# Mutational analysis of a nanobody against a Ruminococcus HPr protein

The chosen site on the HPr family phosphocarrier protein of Ruminococcus poses a mixed chemical problem. Its helices expose isoleucine, leucine, methionine and phenylalanine side chains, and among them and in the adjoining loops lie polar groups that would ordinarily bond to water. A binder has to fit a surface on which both kinds of chemistry sit side by side.

Target sequence: MKSAFIRLSTIKEVQDFIKIVSGLDFEVDLKQGRYRVPATSLMGIFALDLGELIKLEFDAEKSGVVTHFFAPFIVEESK

Starting nanobody (VHH) sequence: QVQLQESGGGLVQAGGSLRLSCAASGSTLIIFYMGWYRQAPGKEREQVAGILFDGTTDYADSVKGRFTISRDNDTVYLQMNSLKPEDTAVYYCAALAVRDYDLRNAKRYWGQGTQVTVSS

Predicted structure:
């Protein structure tokens, strides 16, 4: 299991994120505080505090694909 | 400031139908997301259905095939069919509104709730 931090600051970024997730053939989860939701869950995404740091969690073997497609959203943890 | 007004709740027999409405009014904010939540006595509030401004929808597993969310401008509807006693709850409308398409300024607004009671 690996993770990366992301930030979704605009409506366009959320729309782009949802499109990317809908095209994946593997599972990705979002974690923020006590919430853990599948990235495919629209209701789950909008329960999160958008605009703030979110942890993207995925199988380590998928790191290359995740880094490639989600690069626009990936941020450093301290940011 | 966004104001949310729910309507359409009431008492219905099991197997029956109700249609909830939620009208959003107020400021120049963009209503990016609207959703329905419910809370039964002694239980936590749970998400029921949601809809984005582009029409994309999502549903809780417990209501799929029975409930349909739809949107006409800034009014959202929840068509509730094949109602069960387990659907008894206060139903809340919620909206996520943004200024200038910027989620950093997003605010959540809640309605006051409307009671739905399903008798057996």
């Amino acid at each position: 299991m690996k993770s990366a931090f992301i930030r979704l600051s605009t409506i366009k970024e959320v729309q782009d994120f949802i499109k990317i997730v809908s095209g994946l053939d593997f599972e990705v989860d979002l974690k923020q505080g006590r919430y853990r939701v599948p990235a495919t869950s629209l209701m789950g995404i909008f329960a999160l505090d958008l605009g703030e740091l979110i942890k993207l969690e995925f199988d380590a073997e998928k790191s290359g694909v995740v880094t490639h497609f989600f690069a626009p959203f990936i941020v450093e943890e301290s940011k | 400031q966004v104001q949310l007004q729910e309507s359409g709740g009431g008492l219905v027999q099991a197997g029956g139908s109700l249609r909830l409405s939620c009208a959003a009014s107020g400021s120049t904010l963009i209503i990016f997301y609207m959703g329905w939540y419910r809370q039964a006595p002694g239980k936590e509030r749970e998400q029921v259905a949601g809809i984005l401004f582009d029409g994309t929808t999502d549903y809780a597993d417990s209501v799929k095939g029975r409930f349909t969310i739809s949107r006409d401008n800034d009014t959202v509807y929840l068509q509730m069919n094949s109602l069960k006693p387990e659907d008894t709850a206060v139903y809340y409308c919620a909206a996520l509104a943004v200024r200038d398409y910027d989620l950093r300024n997003a605010k959540r607004y809640w309605g006051q709730g409307t009671q739905v009671t399903v008798s057996s």

All structures and binding effects described here are computed, not measured. Residues are numbered sequentially along each chain, not by an antibody scheme. Each candidate is made from, and compared with, the best design so far, called the reference.

In the starting model, the binder's CDR1 and CDR2 cover target Ile11, Leu42, Met43 and Phe46. CDR3 runs along target Ser9 to Ile11 and also reaches the backbone of target Phe46 and Leu48.

## F53Y/A106R

Binder Phe53, in CDR2, rests against target Ile11, while Ala106, in CDR3, has no lasting contact. The predicted call for F53Y/A106R is no real difference, and the reference stays.

Tyr53 only grazes target Gln15. Arg106 hydrogen-bonds to the backbone of target Phe46 and Leu48 and lies against Leu50, and binder Asp58 gains contact with target Ser41. The new bonds may only repay the cost of removing water from arginine, or may offset the lost Ile11 contact.

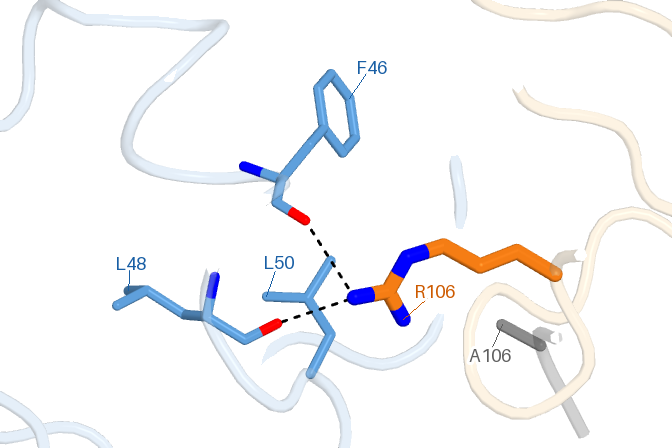
Close-up of A106R, with the old side chain in gray, the new one in orange, and target Phe46, Leu48 and Leu50 in blue. Throughout, dashed lines are the polar contacts of just the one model drawn; the text follows the consensus of the predictions, so the two can differ.

## F32E/G50H

Binder Phe32, in CDR1, contacts target Ile11 and Phe46, and Gly50, in CDR2, lies just within reach of target Leu42 and Met43. The binder with F32E/G50H is a weaker predicted hit than the reference and is set aside.

The complex cannot be modelled reliably, so the new contacts are unknown. A carboxylate among nonpolar side chains is probably costly, and histidine may not fit where glycine does, but either mutation could be responsible.

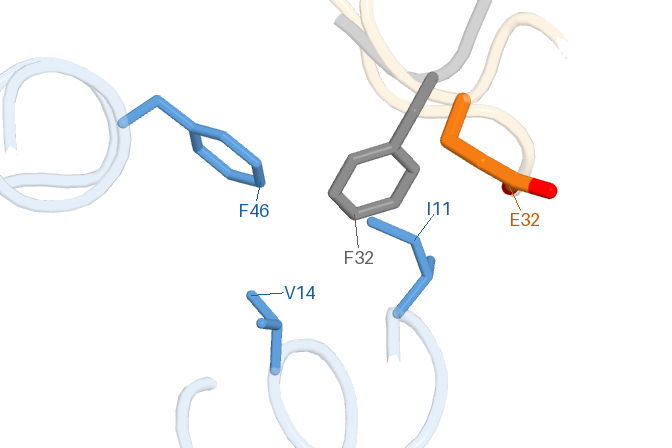
Close-up of F32E with target Ile11, Val14 and Phe46.

## T57L

Binder Thr57, in CDR2, makes glancing contact with target Leu42. Should the binder carry T57L, its affinity is expected to hold about steady, so the reference is unchanged.

Leu57 is just as peripheral. Elsewhere, binder Asp54 gains a hydrogen bond to target Gln15, and binder Asp58 loses one to the backbone of target Met43. Extra hydrocarbon seems to offer little where it scarcely reaches the target.

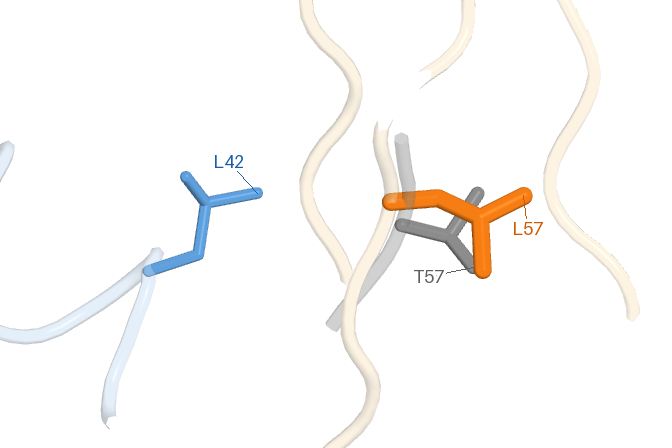
Close-up of T57L with target Leu42.

## F32I

The ring of binder Phe32 lies against target Ile11 and Phe46. The F32I variant's predicted affinity increases, and it becomes the reference.

Ile32 keeps the Ile11 contact but, in this model, not the one with Phe46. Binder Asp54 gains a hydrogen bond to target Gln15, while binder Leu103 loses contact with target Val14. As the sole mutation, F32I accounts for the gain, perhaps because a smaller side chain that is still nonpolar lets the neighboring loops settle more comfortably.

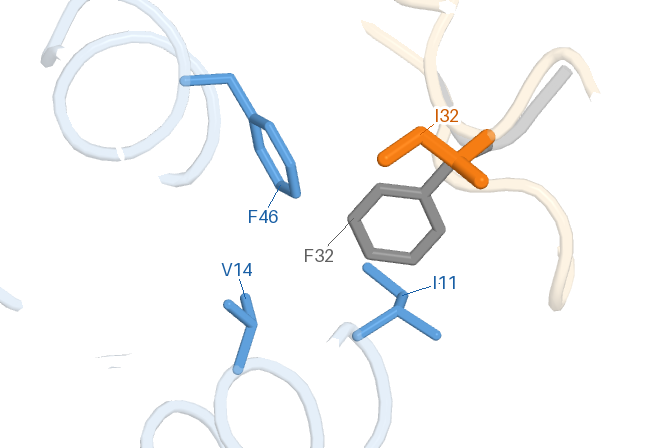
Close-up of F32I with target Ile11, Val14 and Phe46.

## T56Y

Binder Thr56, in CDR2, brushes target Leu42. For T56Y, the computed call is far worse, and threonine stays.

Tyr56 reaches target Ile18 and Leu42, while binder Arg104, in CDR3, loses contact with target Gly51. These contacts do not readily explain so large a loss. One possibility is that a bulky ring here shifts the way the whole binder sits.

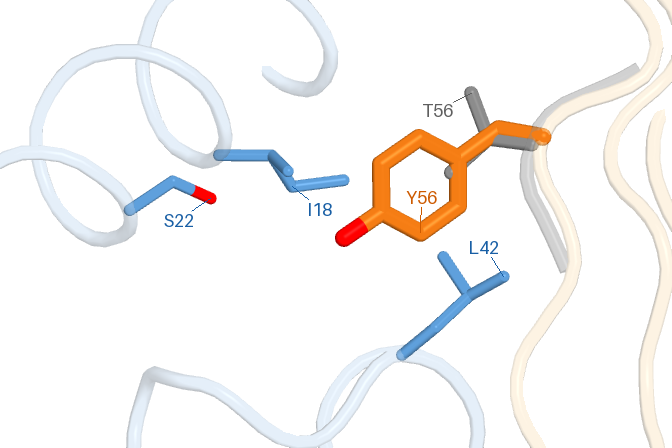
Close-up of T56Y with target Ile18, Ser22 and Leu42.

## F53L/L103Q

In the reference, binder Phe53 contacts target Ile11 and Gln15. Binder Leu103, in CDR3, forms a main-chain hydrogen bond with target Ser9 and nestles among Ser9, Thr10, Ile11 and Leu50. The binder with F53L/L103Q is predicted to be a far weaker hit and is not kept.

No dependable binding geometry emerges. Glutamine puts an amide into a partly nonpolar niche, and leucine at position 53 offers less surface than a ring. Either or both could underlie the loss.

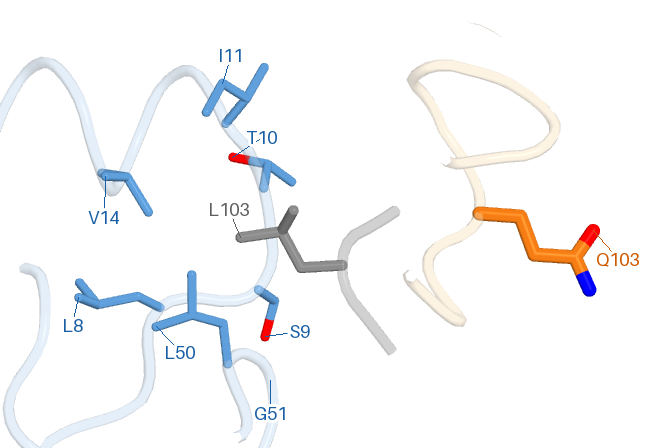
Close-up of L103Q, with the variant laid onto the earlier design's pose, showing target Leu8, Ser9, Thr10, Ile11, Val14, Leu50 and Gly51.

## L52I/D102Q

Binder Leu52, in CDR2, lies against target Phe46, and Asp102, in CDR3, grazes target Ser9. Should the binder carry L52I/D102Q, its affinity is predicted to rise, and both mutations enter the reference.

Ile52 still meets Phe46, and Gln102 only skims target Ser9 and Thr10. Most changes occur elsewhere. Binder Thr56 now contacts target Leu42, and binder Arg108 gains contact with target Ala47 and a bond to the Leu48 backbone. Binder Tyr33, Asp54 and Leu96 lose their respective interactions with target Leu42, Gln15 and Phe46. Altered branching or the removal of a charge may reseat the loops, but the two effects cannot be separated.

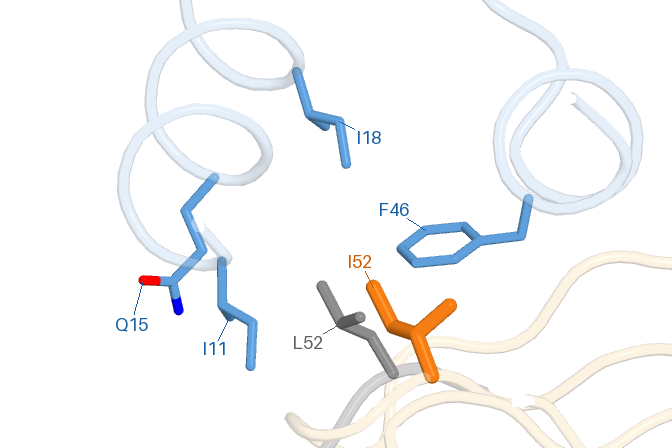
Close-up of L52I with target Ile11, Gln15, Ile18 and Phe46.

## A106Q

Binder Ala106 still has no persistent partner on the target. The A106Q variant's computed affinity is roughly maintained, and alanine stays.

Gln106 lies against target Asp49 and Leu50 and hydrogen-bonds to the Leu50 backbone. As with arginine here, added contacts bring no clear benefit, plausibly because an exposed polar group bonds about as well to water.

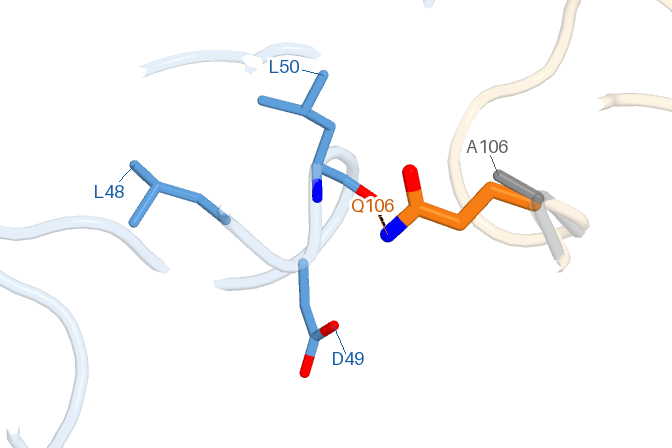
Close-up of A106Q with target Leu48, Asp49 and Leu50.

## L96I/R108M

In CDR3, binder Leu96 lightly touches target Phe46 and Leu50. Binder Arg108 hydrogen-bonds to the backbone of target Phe46, Ala47 and Leu48 and rests on Ala47. The predicted call for L96I/R108M is far worse, and neither mutation is kept.

The candidate cannot be placed on the target with confidence. Methionine lacks arginine's ability to donate hydrogen bonds to backbone carbonyls, which is a likely cause, although the branching of Ile96 may contribute.

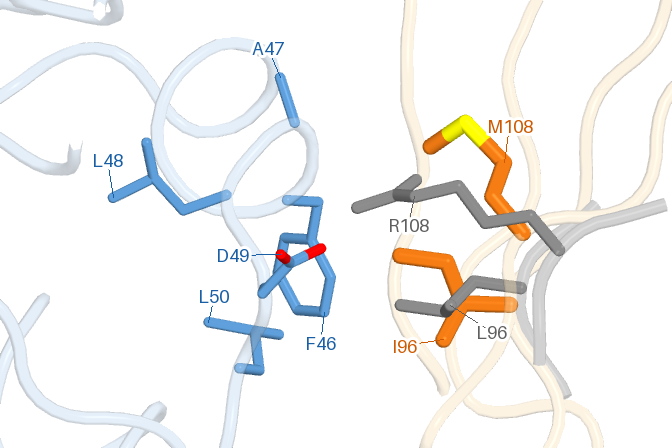
Close-up of L96I/R108M with target Phe46, Ala47, Leu48, Asp49 and Leu50.

## Q102T

Binder Gln102 sits at the fringe of target Ser9 and Thr10. The binder with Q102T is modelled as a hit comparable to the reference, which retains glutamine.

Thr102 makes only faint contact with Ser9. The position appears too loosely engaged to discriminate between these neutral polar side chains.

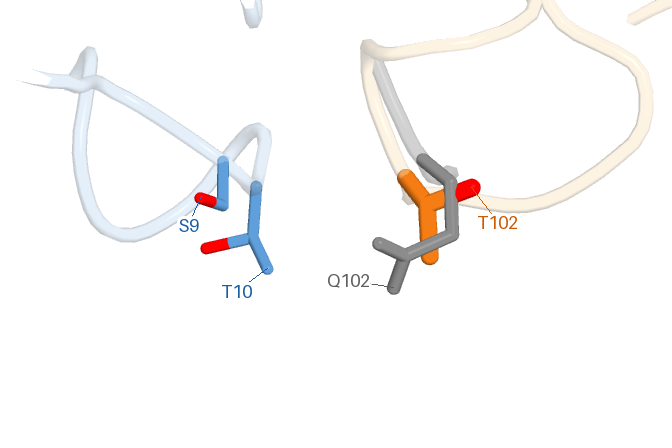
Close-up of Q102T with target Ser9 and Thr10.

## D58L/Y101L

Binder Asp58, in CDR2, contacts target Leu42 and Met43 and hydrogen-bonds to their backbone. Binder Tyr101, in CDR3, rests on target Ile11. Should the binder carry D58L/Y101L, its affinity is expected to fall sharply, so the reference stands.

Leu58 still touches Leu42 and Met43 but forms no hydrogen bonds to them. Leu101 merely skirts target Ser9, Thr10 and Ile11, and binder Thr56 loses contact with target Leu42. Covering backbone NH groups without supplying an acceptor probably carries a penalty, though Y101L may share the blame.

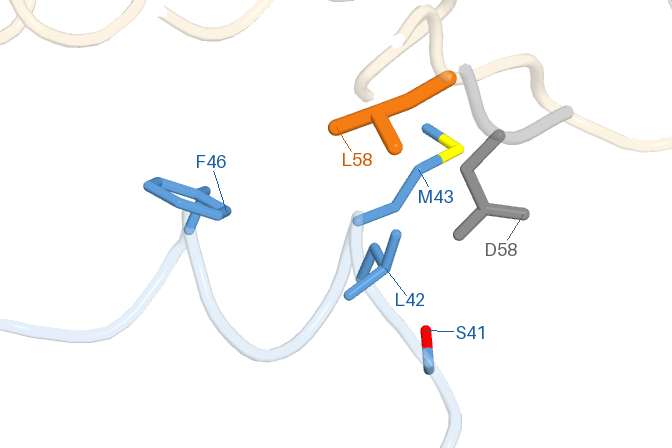
Close-up of D58L with target Ser41, Leu42, Met43 and Phe46.

## L103W

Binder Leu103 now contacts target Ser9, Thr10 and Leu50 and keeps its main-chain bond with Ser9. The L103W variant's predicted affinity decreases greatly, and leucine is retained.

Trp103 preserves those interactions, adds hydrogen bonds to the backbone of target Leu8 and Ser9, and reaches target Ile11, Val14 and Phe46. The contacts alone do not account for the result. The indole may be too large for the niche, in which case its extra neighbors reflect crowding.

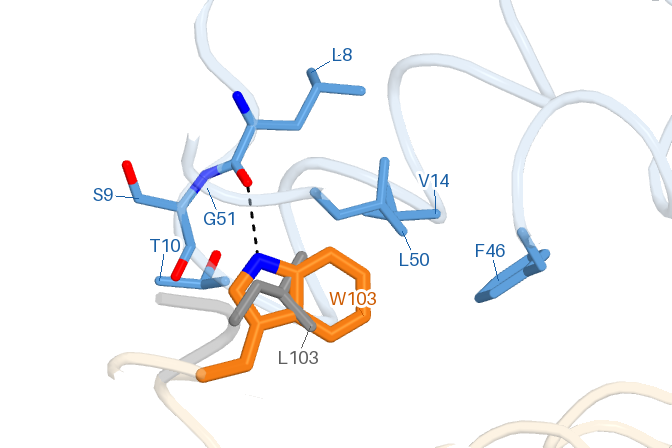
Close-up of L103W with target Leu8, Ser9, Thr10, Val14, Phe46, Leu50 and Gly51.

## Y33F/R108Q

Binder Tyr33, in CDR1, lies against target Phe46, while binder Arg108 bonds to the target backbone from Phe46 to Leu48. For Y33F/R108Q, the computed call is far worse, and the candidate is dropped.

Phe33 contacts target Met43 and Phe46, but Gln108 has no stable partner. Binder Ile52, Leu96 and Leu103 gain contacts with target Leu42, Phe46 and Leu8, respectively. The added packing apparently cannot replace the arginine's hydrogen bonds. This reading agrees with L96I/R108M, although neither candidate changes position 108 alone.

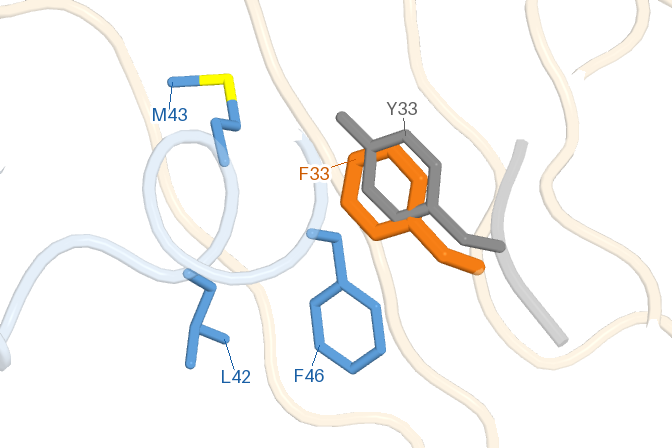
Close-up of Y33F with target Leu42, Met43 and Phe46.

## T56N/Y101Q

Binder Thr56 contacts target Leu42, and binder Tyr101 contacts target Ile11. The binder with T56N/Y101Q is a stronger predicted hit and becomes the reference.

Asn56 only brushes Leu42, while Gln101 exchanges packing for a main-chain hydrogen bond with Ile11. Binder Ile52 gains contact with target Leu42, and binder Asp58 bonds to target Ser41. Tyr101 makes the same main-chain bond in the starting model, so glutamine may simply favor a loop position that restores it. Asparagine, unlike tyrosine, keeps position 56 small. Neither mutation can be credited alone.

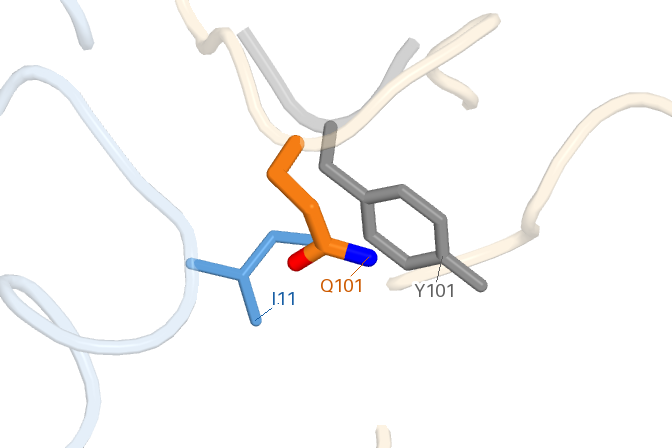
Close-up of Y101Q with target Ile11.

## L103E

In this reference, binder Leu103 bonds to the main chain of target Ser9 and sits among Ser9, Thr10, Val14 and Leu50. Should the binder carry L103E, its affinity is predicted to fall steeply, so leucine stays.

Glu103 makes no lasting contact. Binder Phe53 also parts from target Ile11 and Phe46, and binder Gln101 loses its bond to target Ile11. The niche probably cannot accommodate a charge, and vacating it seems to loosen neighboring parts of the interface.

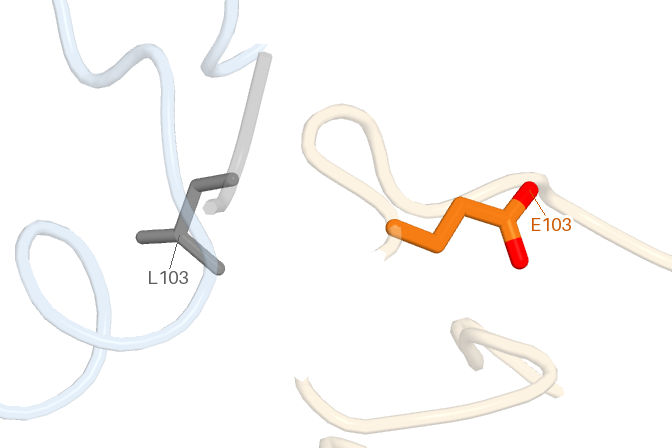
Close-up of L103E, with the old binder laid onto the new pose and no target residues drawn.

## F53L/L96M

Binder Phe53 spans target Ile11, Gln15 and Phe46, while binder Leu96 grazes target Phe46 and Leu50. The F53L/L96M variant's modelled affinity decreases, and the reference stands.

Met96 now lies against Phe46, but Leu53 retains only a slight touch on Ile11. Loss of the ring's broad coverage is a plausible cause, consistent with the poor result for F53L/L103Q and the neutral one for F53Y/A106R. Position 53 is never changed alone, however.

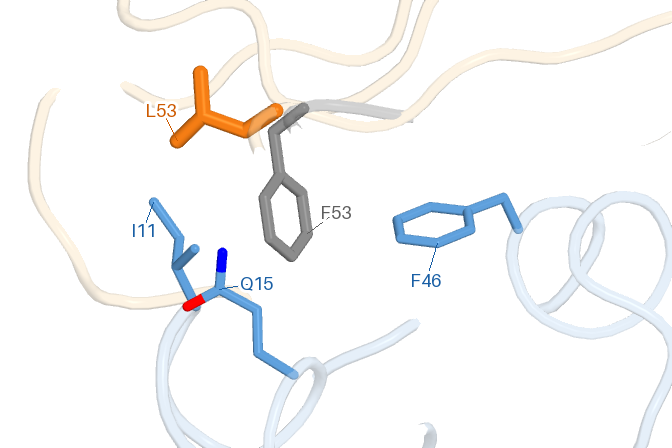
Close-up of F53L with target Ile11, Gln15 and Phe46.

## The resulting design and the preferences of the site

The best design overall carries F32I/L52I/T56N/Y101Q/D102Q. It is predicted to bind far better than the starting nanobody, and its interface is modelled with confidence.

Final sequence: QVQLQESGGGLVQAGGSLRLSCAASGSTLIIIYMGWYRQAPGKEREQVAGIIFDGNTDYADSVKGRFTISRDNDTVYLQMNSLKPEDTAVYYCAALAVRDQQLRNAKRYWGQGTQVTVSS

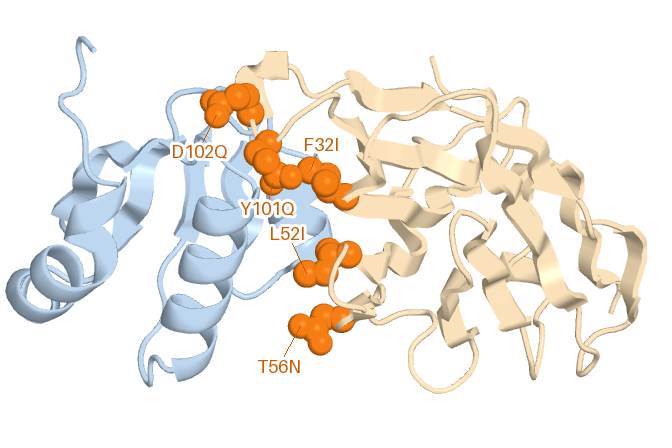
The whole final complex, with the target in pale blue, the binder in pale orange and the side chains that differ from the start as orange spheres.

The predictions favor a well-fitted nonpolar cover over target Ile11, Leu42 and Phe46, supplied by binder Ile32 and Ile52 and the rings of Tyr33 and Phe53. At binder position 103 they favor a medium-sized aliphatic side chain facing target Val14 and Leu50, with leucine far ahead of both tryptophan and glutamate.

Around this cover, they favor hydrogen bonds to the target backbone. Binder Asp58 offers an acceptor to target Leu42 and Met43, and binder Arg108 offers long-reaching donors to target Phe46, Ala47 and Leu48, although the evidence for both comes from paired mutations. The main chain of binder Gln101 and Leu103 pairs with target Ile11 and Ser9, respectively.

Binder positions 57, 102 and 106 appear tolerant of the substitutions tried. The predictions argue against a large ring at binder position 56 or 103, a negative charge at 103 and possibly 32, and probably against removing the ring at 53 or the bonding groups at 58 and 108. At this site they favor matching size and chemistry over simply adding contacts.